A tryptophan in a surface loop is the landmark of this site on a short chain oxidoreductase from leotiomyceta. A 66-residue minibinder starts out with side chains from its first and third helices gathered around that ring.

Target sequence: MSTILITGGGRGIGYELAKQLVRLPASEVALVLVTARGPSKLLDGLVAASAGRVLRFHCEATDEQSVQAFAAELDTKLGGKGVDILVNNIGVMPITEGGMHALDAAELLSTFDINVVSAHRMTVAMIPLLQKGSGKKIANVSTPLGSIEYASRYTWLSTPAYKVTKAAMNMMTAQYALDLGKQGFTVVAVSPGWLQTDMGSKDADLDVDTGVSALRNLILSTKEDANGKFFNIHVPGWENAKGPNQYDGAEIPW

Starting binder: MSDGYIRISYEQARRLFDRMIEQYGLENVFAFFGVEDDLDEAFRRFQRFLNPNFGVLVDDPNFEYF

A model of the two together, with the target as the first chain:
């Protein structure tokens, strides 16, 4: 029975992951905690439908005081209980059509703050609550776009700040895995795959429900032997998909 | 931007889509978007795909997000 925190759950993959987790029996996932920096009708609806199993918190992860206030609020709300799994999901992907050399240095810095340092602030603030929990798991949402070995696979997507920061996230994942592993933590990087939003049920599409279900399963199934590794989701029937991504559940190279 | 979305023009989205085709080949892009030889529909699905995956909104007055 797990308590799971997802950062950036007001939209996108974070919202869908919260929805997929609360569908599981309360005996498996007792509580889903979600941060959001602003209003979200989707998240409000999920909270309202959850019978108290989804809780929303305000947090601006680029603001140290906001993170500390969130951690204190959560500690009080949990009444001495801990958190079992932290999912760091906040990120932004600026487009820079001219490539790396056209990237404004200020935009690279701000992207680092959002994509890397925010996850670091959250992780440090959450360690006391994770130590009270039994799961001792940190899952950092990354991407093959941050893989140095795979860099040439994604040249069409002109997002150098995102790619650089996800590579930094991957190294930070490895460092936390080394730092916390002796305390029984499992720290992993996970790729959520690319989700299709169209309702036209073709076998060629990885729909949101299937893809985020696979992400949920990956996060829940990782054990101590996964510590310090980077994994793809596994989607049966998509192991050899023709597009840029194959969803075989394998390790993604750094 | 205040809402956290990255906004790009229709022409930027078009250029990204063309680069995707150049890198992966048209048949693989069609397969990825679940279309059969329909470039216009593939591009519409590409525009929708950018938002939930990357937080990108395309400034296209003729395009509706669900």
């Amino acid at each position: 029975m797990s308590t799971i925190l997802i950062t950036g759950g007001g939209r996108g993959i974070g919202y869908e992951l919260a929805k997929q987790l609360v569908r599981l029996p309360a005996s498996e996932v007792a509580l889903v905690l979600v941060t959001a920096r602003g209003p979200s009708k989707l998240l409000d609806g999920l909270v309202a439908a959850s019978a108290g199993r989804v809780l929303r918190f305000h947090c601006e992860a680029t603001d140290e005081q906001s993170v500390q206030a969130f951690a204190a609020e959560l500690d009080t709300k949990l009444g001495g209980k801990g958190v079992d799994i932290l999912v760091n999901n906040i990120g932004v992907m600026p487009i820079t059509e001219g490539g790396m050399h056209a990237l404004d240095a200020a935009e690279l810095l701000s992207t680092f703050d959002i994509n890397v340092v925010s996850a670091h602030r959250m992780t440090v603030a959450m360690i006391p609550l994770l130590q009270k929990g039994s799961g001792k798991k940190i899952a950092n949402v990354s991407t093959p776009l941050g893989s140095i070995e795979y860099a040439s696979r994604y040249t069409w997507l002109s997002t150098p700040a995102y790619k650089v920061t996800k590579a930094a996230m991957n190294m930070m994942t490895a460092q936390y895995a080394l730092d916390l592993g002796k305390q029984g933590f499992t720290v992993v990087a996970v790729s959520p795959g690319w989700l299709q939003t169209d309702m036209g049920s073709k076998d060629a599409d990885l729909d949101v429900d299937t893809g985020v279900s696979a992400l949920r399963n990956l996060i829940l199934s990782t054990k101590e032997d996964a510590n310090g590794k980077f994994f793809n989701i596994h989607v049966p029937g998509w192991e050899n998909a023709k597009g840029p991504n194959q969803y075989d559940g394998a390790e993604i190279p750094w | 931007m205040s809402d956290g979305y990255i906004r790009i023009s229709y022409e930027q989205a078009r250029r990204l889509f063309d680069r995707m085709i150049e890198q992966y080949g048209l048949e693989n892009v069609f397969a990825f978007f679940g279309v059969e030889d329909d470039l216009d529909e593939a591009f519409r699905r590409f525009q929708r795909f950018l938002n939930p995956n990357f937080g990108v909104l395309v400034d296209d007055p003729n395009f509706e997000y669900f």

The landmark is the target's Trp156, and a second target tryptophan, Trp194, meets the binder's second and third helices. Every structure and change in binding described here is computed, not measured.

## Positions 8 and 32

Changing isoleucine 8 to methionine and phenylalanine 32 to arginine makes predicted affinity much lower. Originally, Ile8 rests on the target's Ile95, and Phe32 on its Trp194, Gln196 and Pro244. The mutant cannot be placed reliably. A charge may suit that largely nonpolar patch poorly, but either substitution could be responsible.

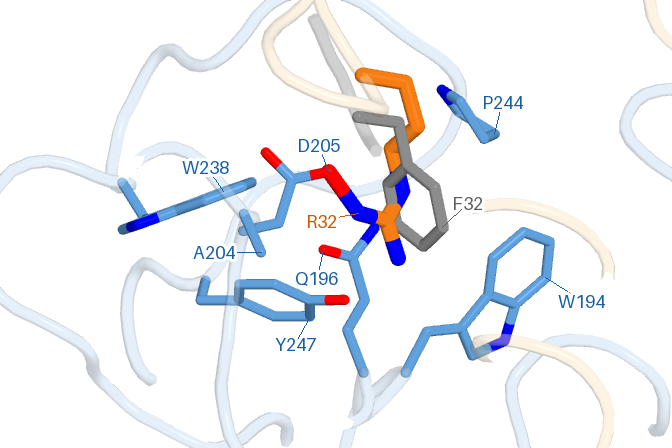
Phenylalanine 32 to arginine near Trp194, Gln196 and Pro244, with the old side chain gray, the new one orange and target residues blue. In every panel, a dashed line is a polar contact in that particular model; the text goes by what most predictions agree on, which may be fewer bonds.

## Position 32

Phenylalanine 32 to aspartate is predicted to impair binding. Aspartate still reaches the target's Pro244 but loses Trp194 and Gln196, and the binder's Arg48 loses its salt bridge to target Asp198. A short, charged group seems a poor substitute for a ring here.

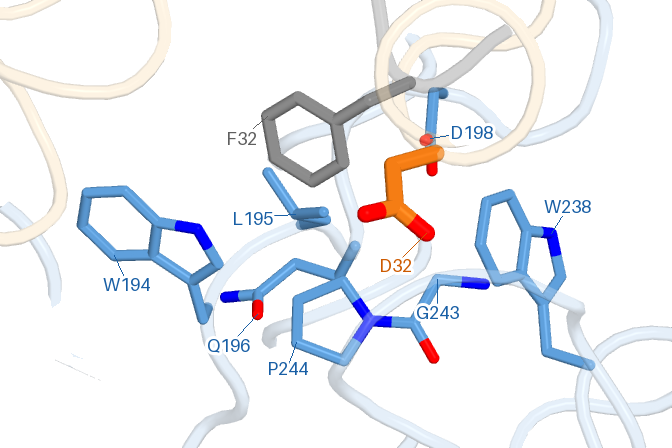
Phenylalanine 32 to aspartate, with target Trp194, Gln196 and Pro244.

## Position 55

With glycine 55 to tryptophan, predicted affinity is lower. The glycine only grazes target Arg11, whereas tryptophan lies against target Gly12. Elsewhere, the backbone of binder Phe32 loses its hydrogen bond to target Gln196, so fitting the ring may shift the binder.

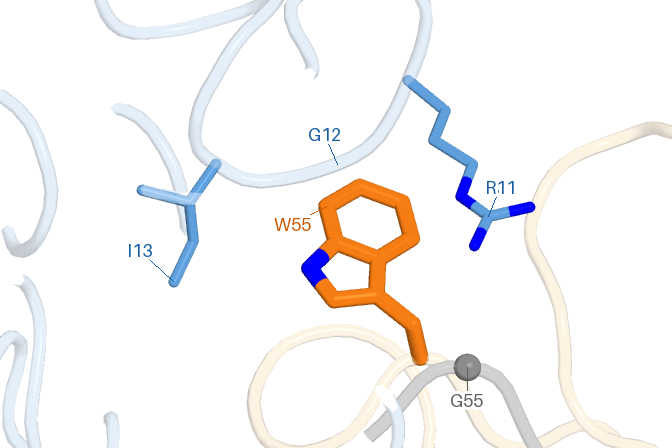
Glycine 55 to tryptophan beside target Arg11, Gly12 and Ile13.

## Positions 6, 19, 31 and 36

Together, isoleucine 6 to lysine, arginine 19 to glycine, alanine 31 to leucine and glutamate 36 to aspartate are predicted to impair binding severely. Beforehand, Ile6 covers target Val92, Met93 and Pro94, Arg19 hydrogen-bonds to the Trp156 loop, and the other two make little contact. No dependable pose emerges. Lysine on a nonpolar surface and glycine in a helix are both plausible causes.

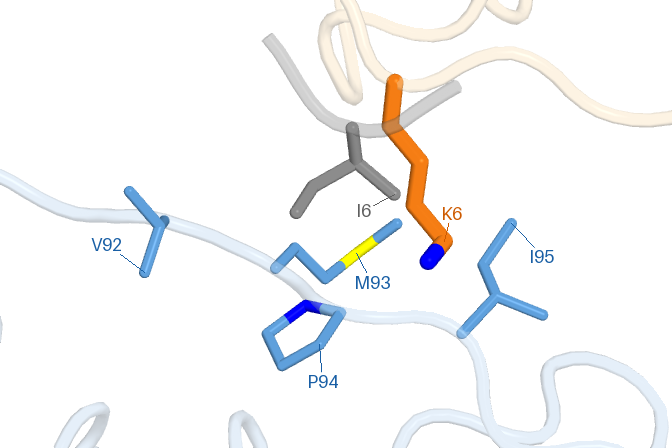
Isoleucine 6 to lysine by target Val92, Met93 and Pro94.

## Position 15

Arginine 15 to lysine leaves predicted affinity about the same. Both form a salt bridge with target Glu97, suggesting that either positive group serves. The starting sequence remains the working design.

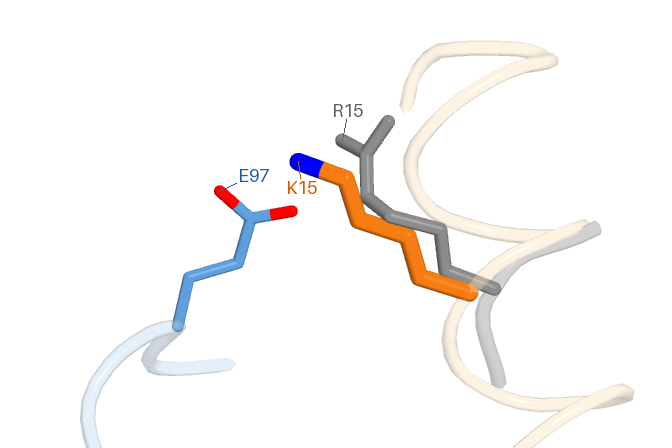
Arginine 15 to lysine opposite target Glu97.

## Positions 24, 27, 32 and 51

This mutant combines tyrosine 24 to phenylalanine, glutamate 27 to aspartate, phenylalanine 32 to tyrosine and asparagine 51 to methionine, and its predicted affinity is lower. Its placement is too uncertain to read new contacts. Phenylalanine lacks the hydroxyl that lets Tyr24 hydrogen-bond to target Arg153 and Trp156, which may contribute.

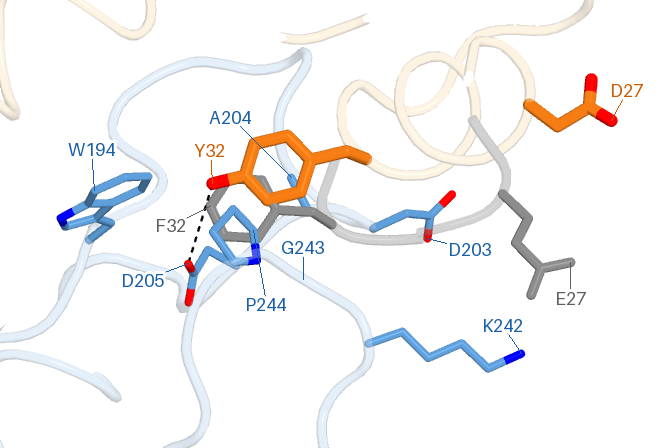
Phenylalanine 32 to tyrosine and glutamate 27 to aspartate, with target Trp194, Lys242 and Pro244.

## Positions 4 and 32

Glycine 4 to tyrosine, paired with phenylalanine 32 to methionine, is predicted to improve binding. Where glycine hardly reaches the target, tyrosine nestles against its Arg37, Ile90, Val92 and Ile114 and hydrogen-bonds to its Glu60. Methionine preserves nonpolar contact with target Trp194 and Pro244. The tyrosine looks the likelier contributor, though neither is tested alone. Both enter the working design.

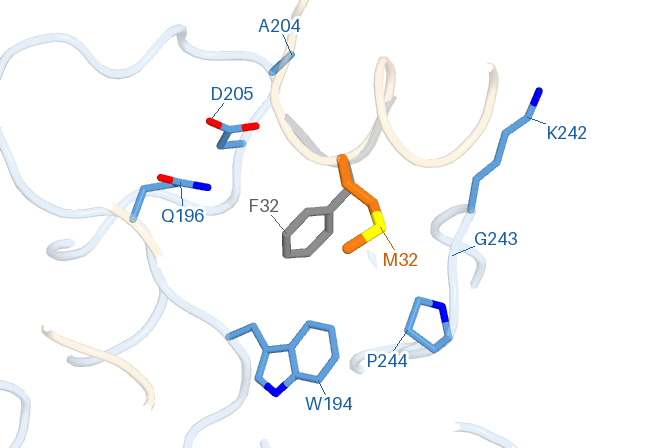
Phenylalanine 32 to methionine among target Trp194, Gly243 and Pro244.

## Positions 4, 12, 24 and 52

Combining tyrosine 4 to glutamate, glutamine 12 to lysine, tyrosine 24 to isoleucine and proline 52 to phenylalanine gives lower predicted affinity. Both tyrosine positions lose their hydrogen bonds and most of their packing. Lys12 gains target Ile95, and Phe52 spreads over the surface around target Ile13, but the losses apparently outweigh these additions.

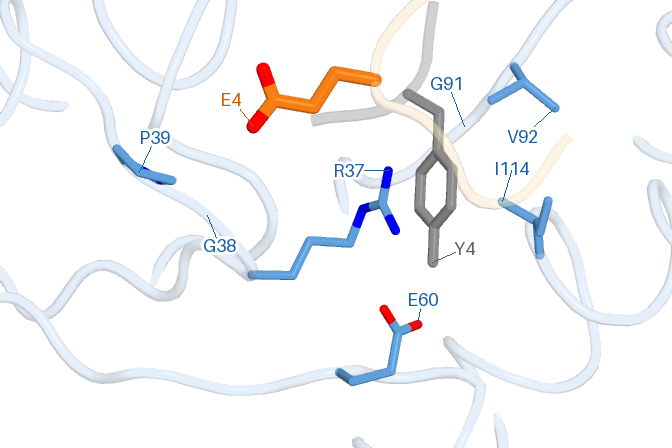
Tyrosine 4 to glutamate, with target Arg37, Glu60, Val92 and Ile114.

## Positions 34 and 45

Glycine 34 to tyrosine with arginine 45 to histidine is predicted to impair binding greatly. Both original residues only skim the target. Tyrosine finds target Trp238, while histidine has no stable partner. The contacts do not explain so large a drop.

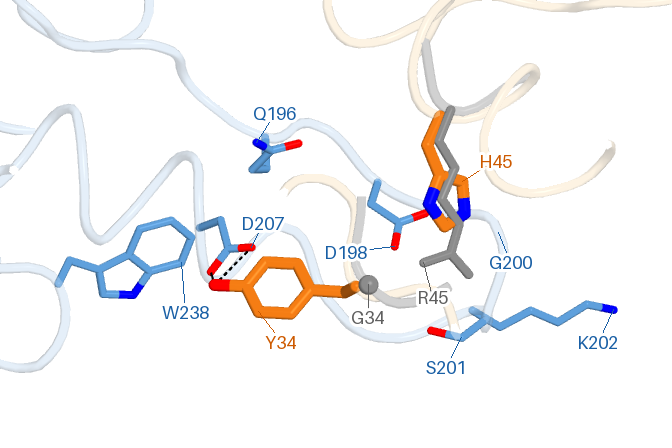
Glycine 34 to tyrosine and arginine 45 to histidine near target Gln196, Ser201 and Trp238.

## Position 5

After tyrosine 5 to leucine, predicted affinity is essentially unchanged. Either side chain leans on target Arg11, so the ring appears dispensable. The working design keeps tyrosine.

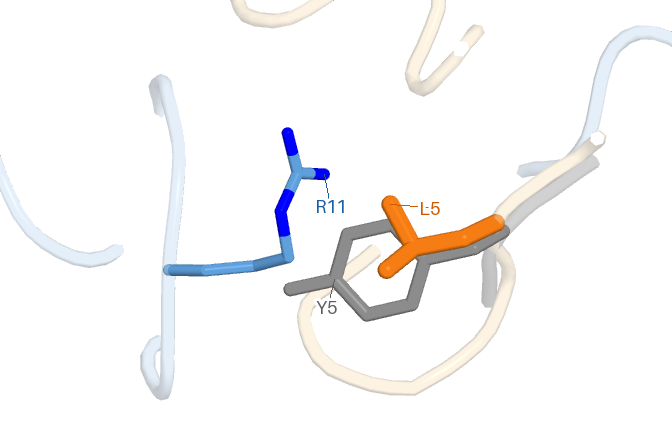
Tyrosine 5 to leucine next to target Arg11.

## Positions 5 and 16

Tyrosine 5 to phenylalanine plus leucine 16 to tyrosine lowers predicted affinity. Position 5 still meets target Arg11. Tyr16 presses more closely than leucine on target Ile95, Trp156 and Leu157 and bonds to Glu97, but the binder's Ile8, Gln12 and Gln23 lose packing in that same area. The larger residue may be displacing its neighbours.

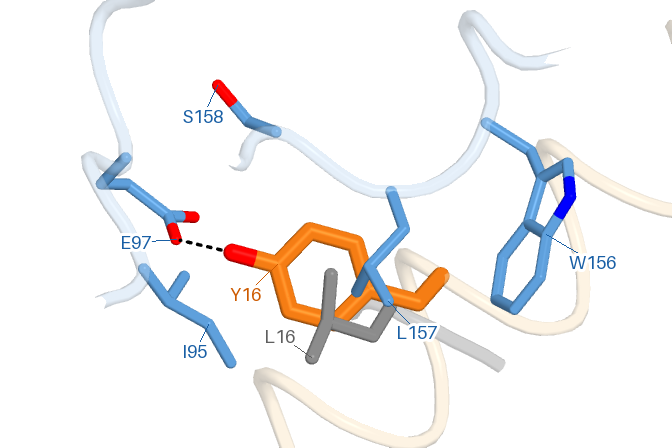
Leucine 16 to tyrosine, with target Ile95, Glu97, Trp156 and Leu157.

## Position 19

For arginine 19 to tryptophan, predicted affinity is far lower. Arginine lies against target Trp156 and hydrogen-bonds to its backbone, while the mutant has no trustworthy pose. Perhaps a rigid, bulky ring cannot fit beside that loop.

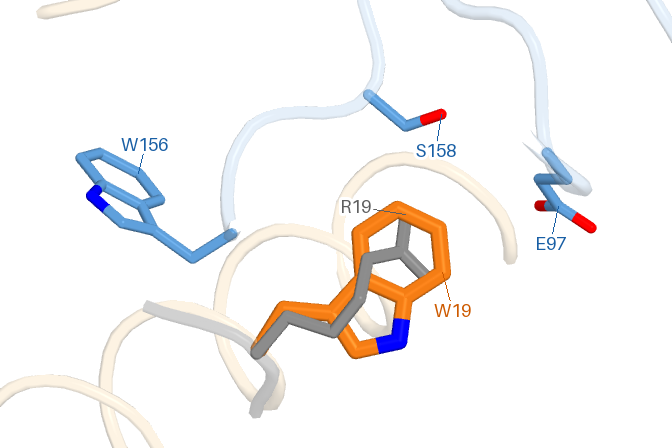
Arginine 19 to tryptophan near target Glu97, Trp156 and Ser158.

## Position 52

On its own, proline 52 to phenylalanine is predicted to improve binding. Proline touches only target Thr197, and phenylalanine adds Gly12, Ile13, Glu16, Leu195 and Val208. The binder's Phe54 also gains target Leu145 and Tyr162. Covering more nonpolar surface probably explains the benefit, which was hidden when this substitution came with three others. It joins the working design.

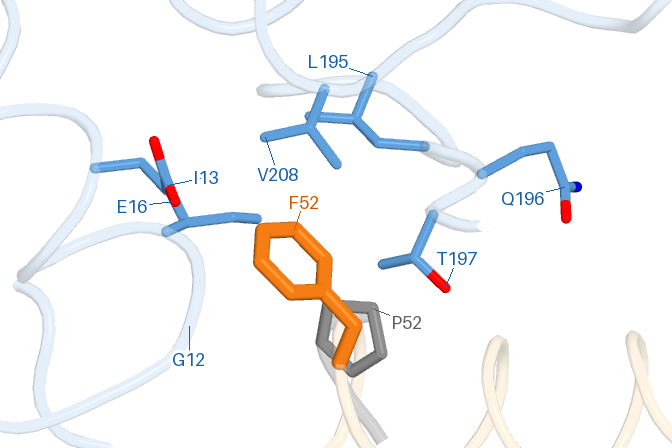
Proline 52 to phenylalanine among target Ile13, Leu195, Thr197 and Val208.

## Positions 3, 23, 45 and 54

Aspartate 3 to valine, glutamine 23 to methionine, arginine 45 to isoleucine and phenylalanine 54 to aspartate together make predicted affinity much lower. Position 3 gives up hydrogen bonds to target Arg37, position 23 those to the Trp156 loop, and position 45 its contact with target Asp198. Asp54 forms new hydrogen bonds but puts a charge where a ring lay against target Leu145, Leu157 and Trp194. The blame cannot be apportioned.

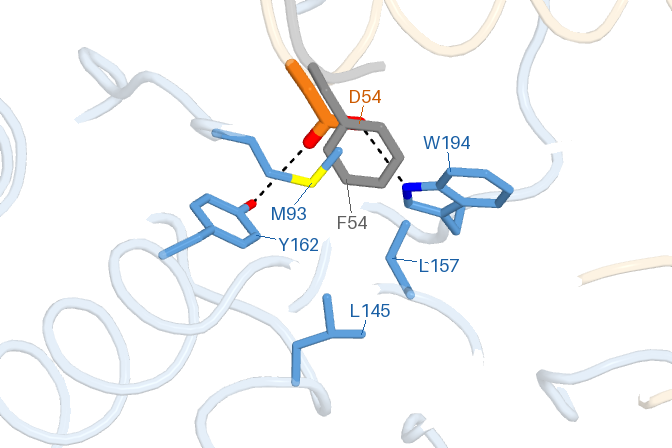
Phenylalanine 54 to aspartate, with target Met93, Leu145, Leu157, Tyr162 and Trp194.

## Positions 5, 6, 19 and 51

With tyrosine 5 to leucine, isoleucine 6 to valine, arginine 19 to alanine and asparagine 51 to phenylalanine, predicted affinity is higher. Leu5 and Val6 touch less of the target, and Ala19 stays on target Trp156 without arginine's hydrogen bonds. Meanwhile, the backbones of Phe51 and Phe52 gain hydrogen bonds to target Arg11, and binder Val56 reaches target Ile95. The binder may be settling differently, but no single substitution can be credited. All four are kept.

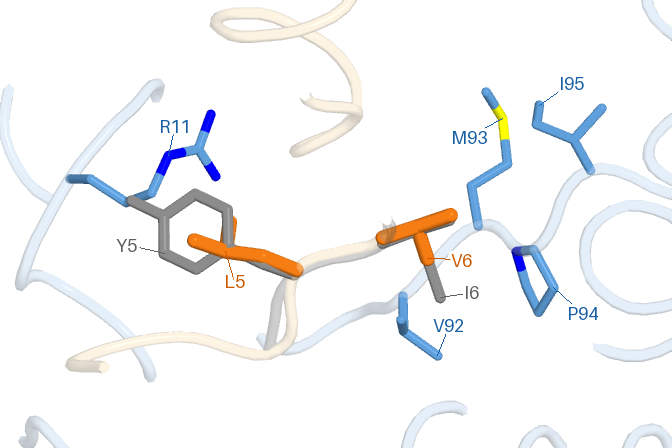
Isoleucine 6 to valine and tyrosine 5 to leucine by target Arg11, Val92 and Pro94.

## Position 24

Tyrosine 24 to phenylalanine, by itself, is predicted to impair binding. The ring still sits against target Trp156 and Pro244, but the hydrogen bonds to Trp156 and the Arg153 backbone disappear. Since only a hydroxyl is removed, those bonds very likely matter.

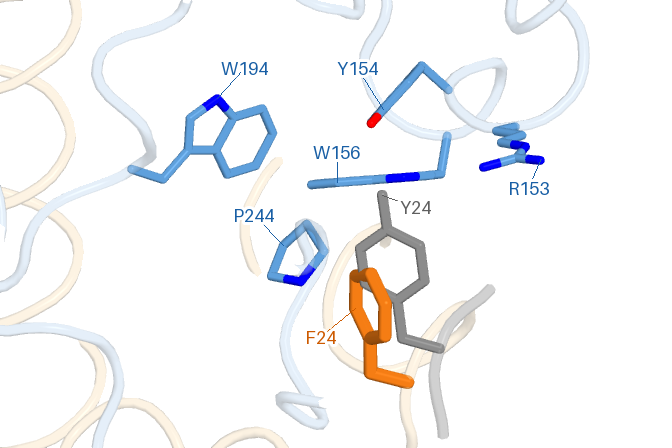
Tyrosine 24 to phenylalanine, with target Arg153, Trp156 and Pro244.

## What the target asks of a binder

The best design overall: MSDYLVRISYEQARRLFDAMIEQYGLENVFAMFGVEDDLDEAFRRFQRFLFFNFGVLVDDPNFEYF

It carries Tyr4, Leu5, Val6, Ala19, Met32, Phe51 and Phe52. Its predicted affinity is much higher than that of the starting binder, and its interface is modelled with confidence.

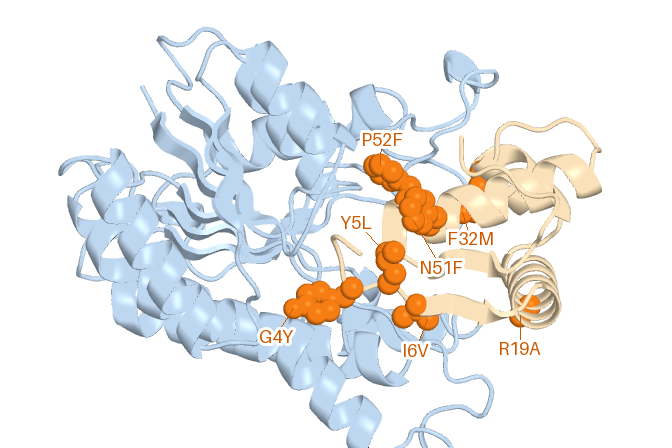
The final complex, with the target pale blue, the binder pale orange and side chains that differ from the start as orange spheres.

The predictions favor a binder that meets the target's Trp156 loop with both packing and hydrogen bonds, through tyrosine at 24 and probably glutamine at 23. Around target Trp194 they favor nonpolar side chains: methionine or phenylalanine at 32, alongside the retained rings at 49 and 54. Aromatic residues extend the interface, most clearly phenylalanine at 52 and probably tyrosine at 4. Either arginine or lysine at 15 suits target Glu97.

The predictions disfavor aspartate at 32, tryptophan at 19 or 55, and loss of the hydroxyl at 24. Charged residues at 4, 6 and 54 also look best avoided, although that evidence comes only from mutants with several substitutions.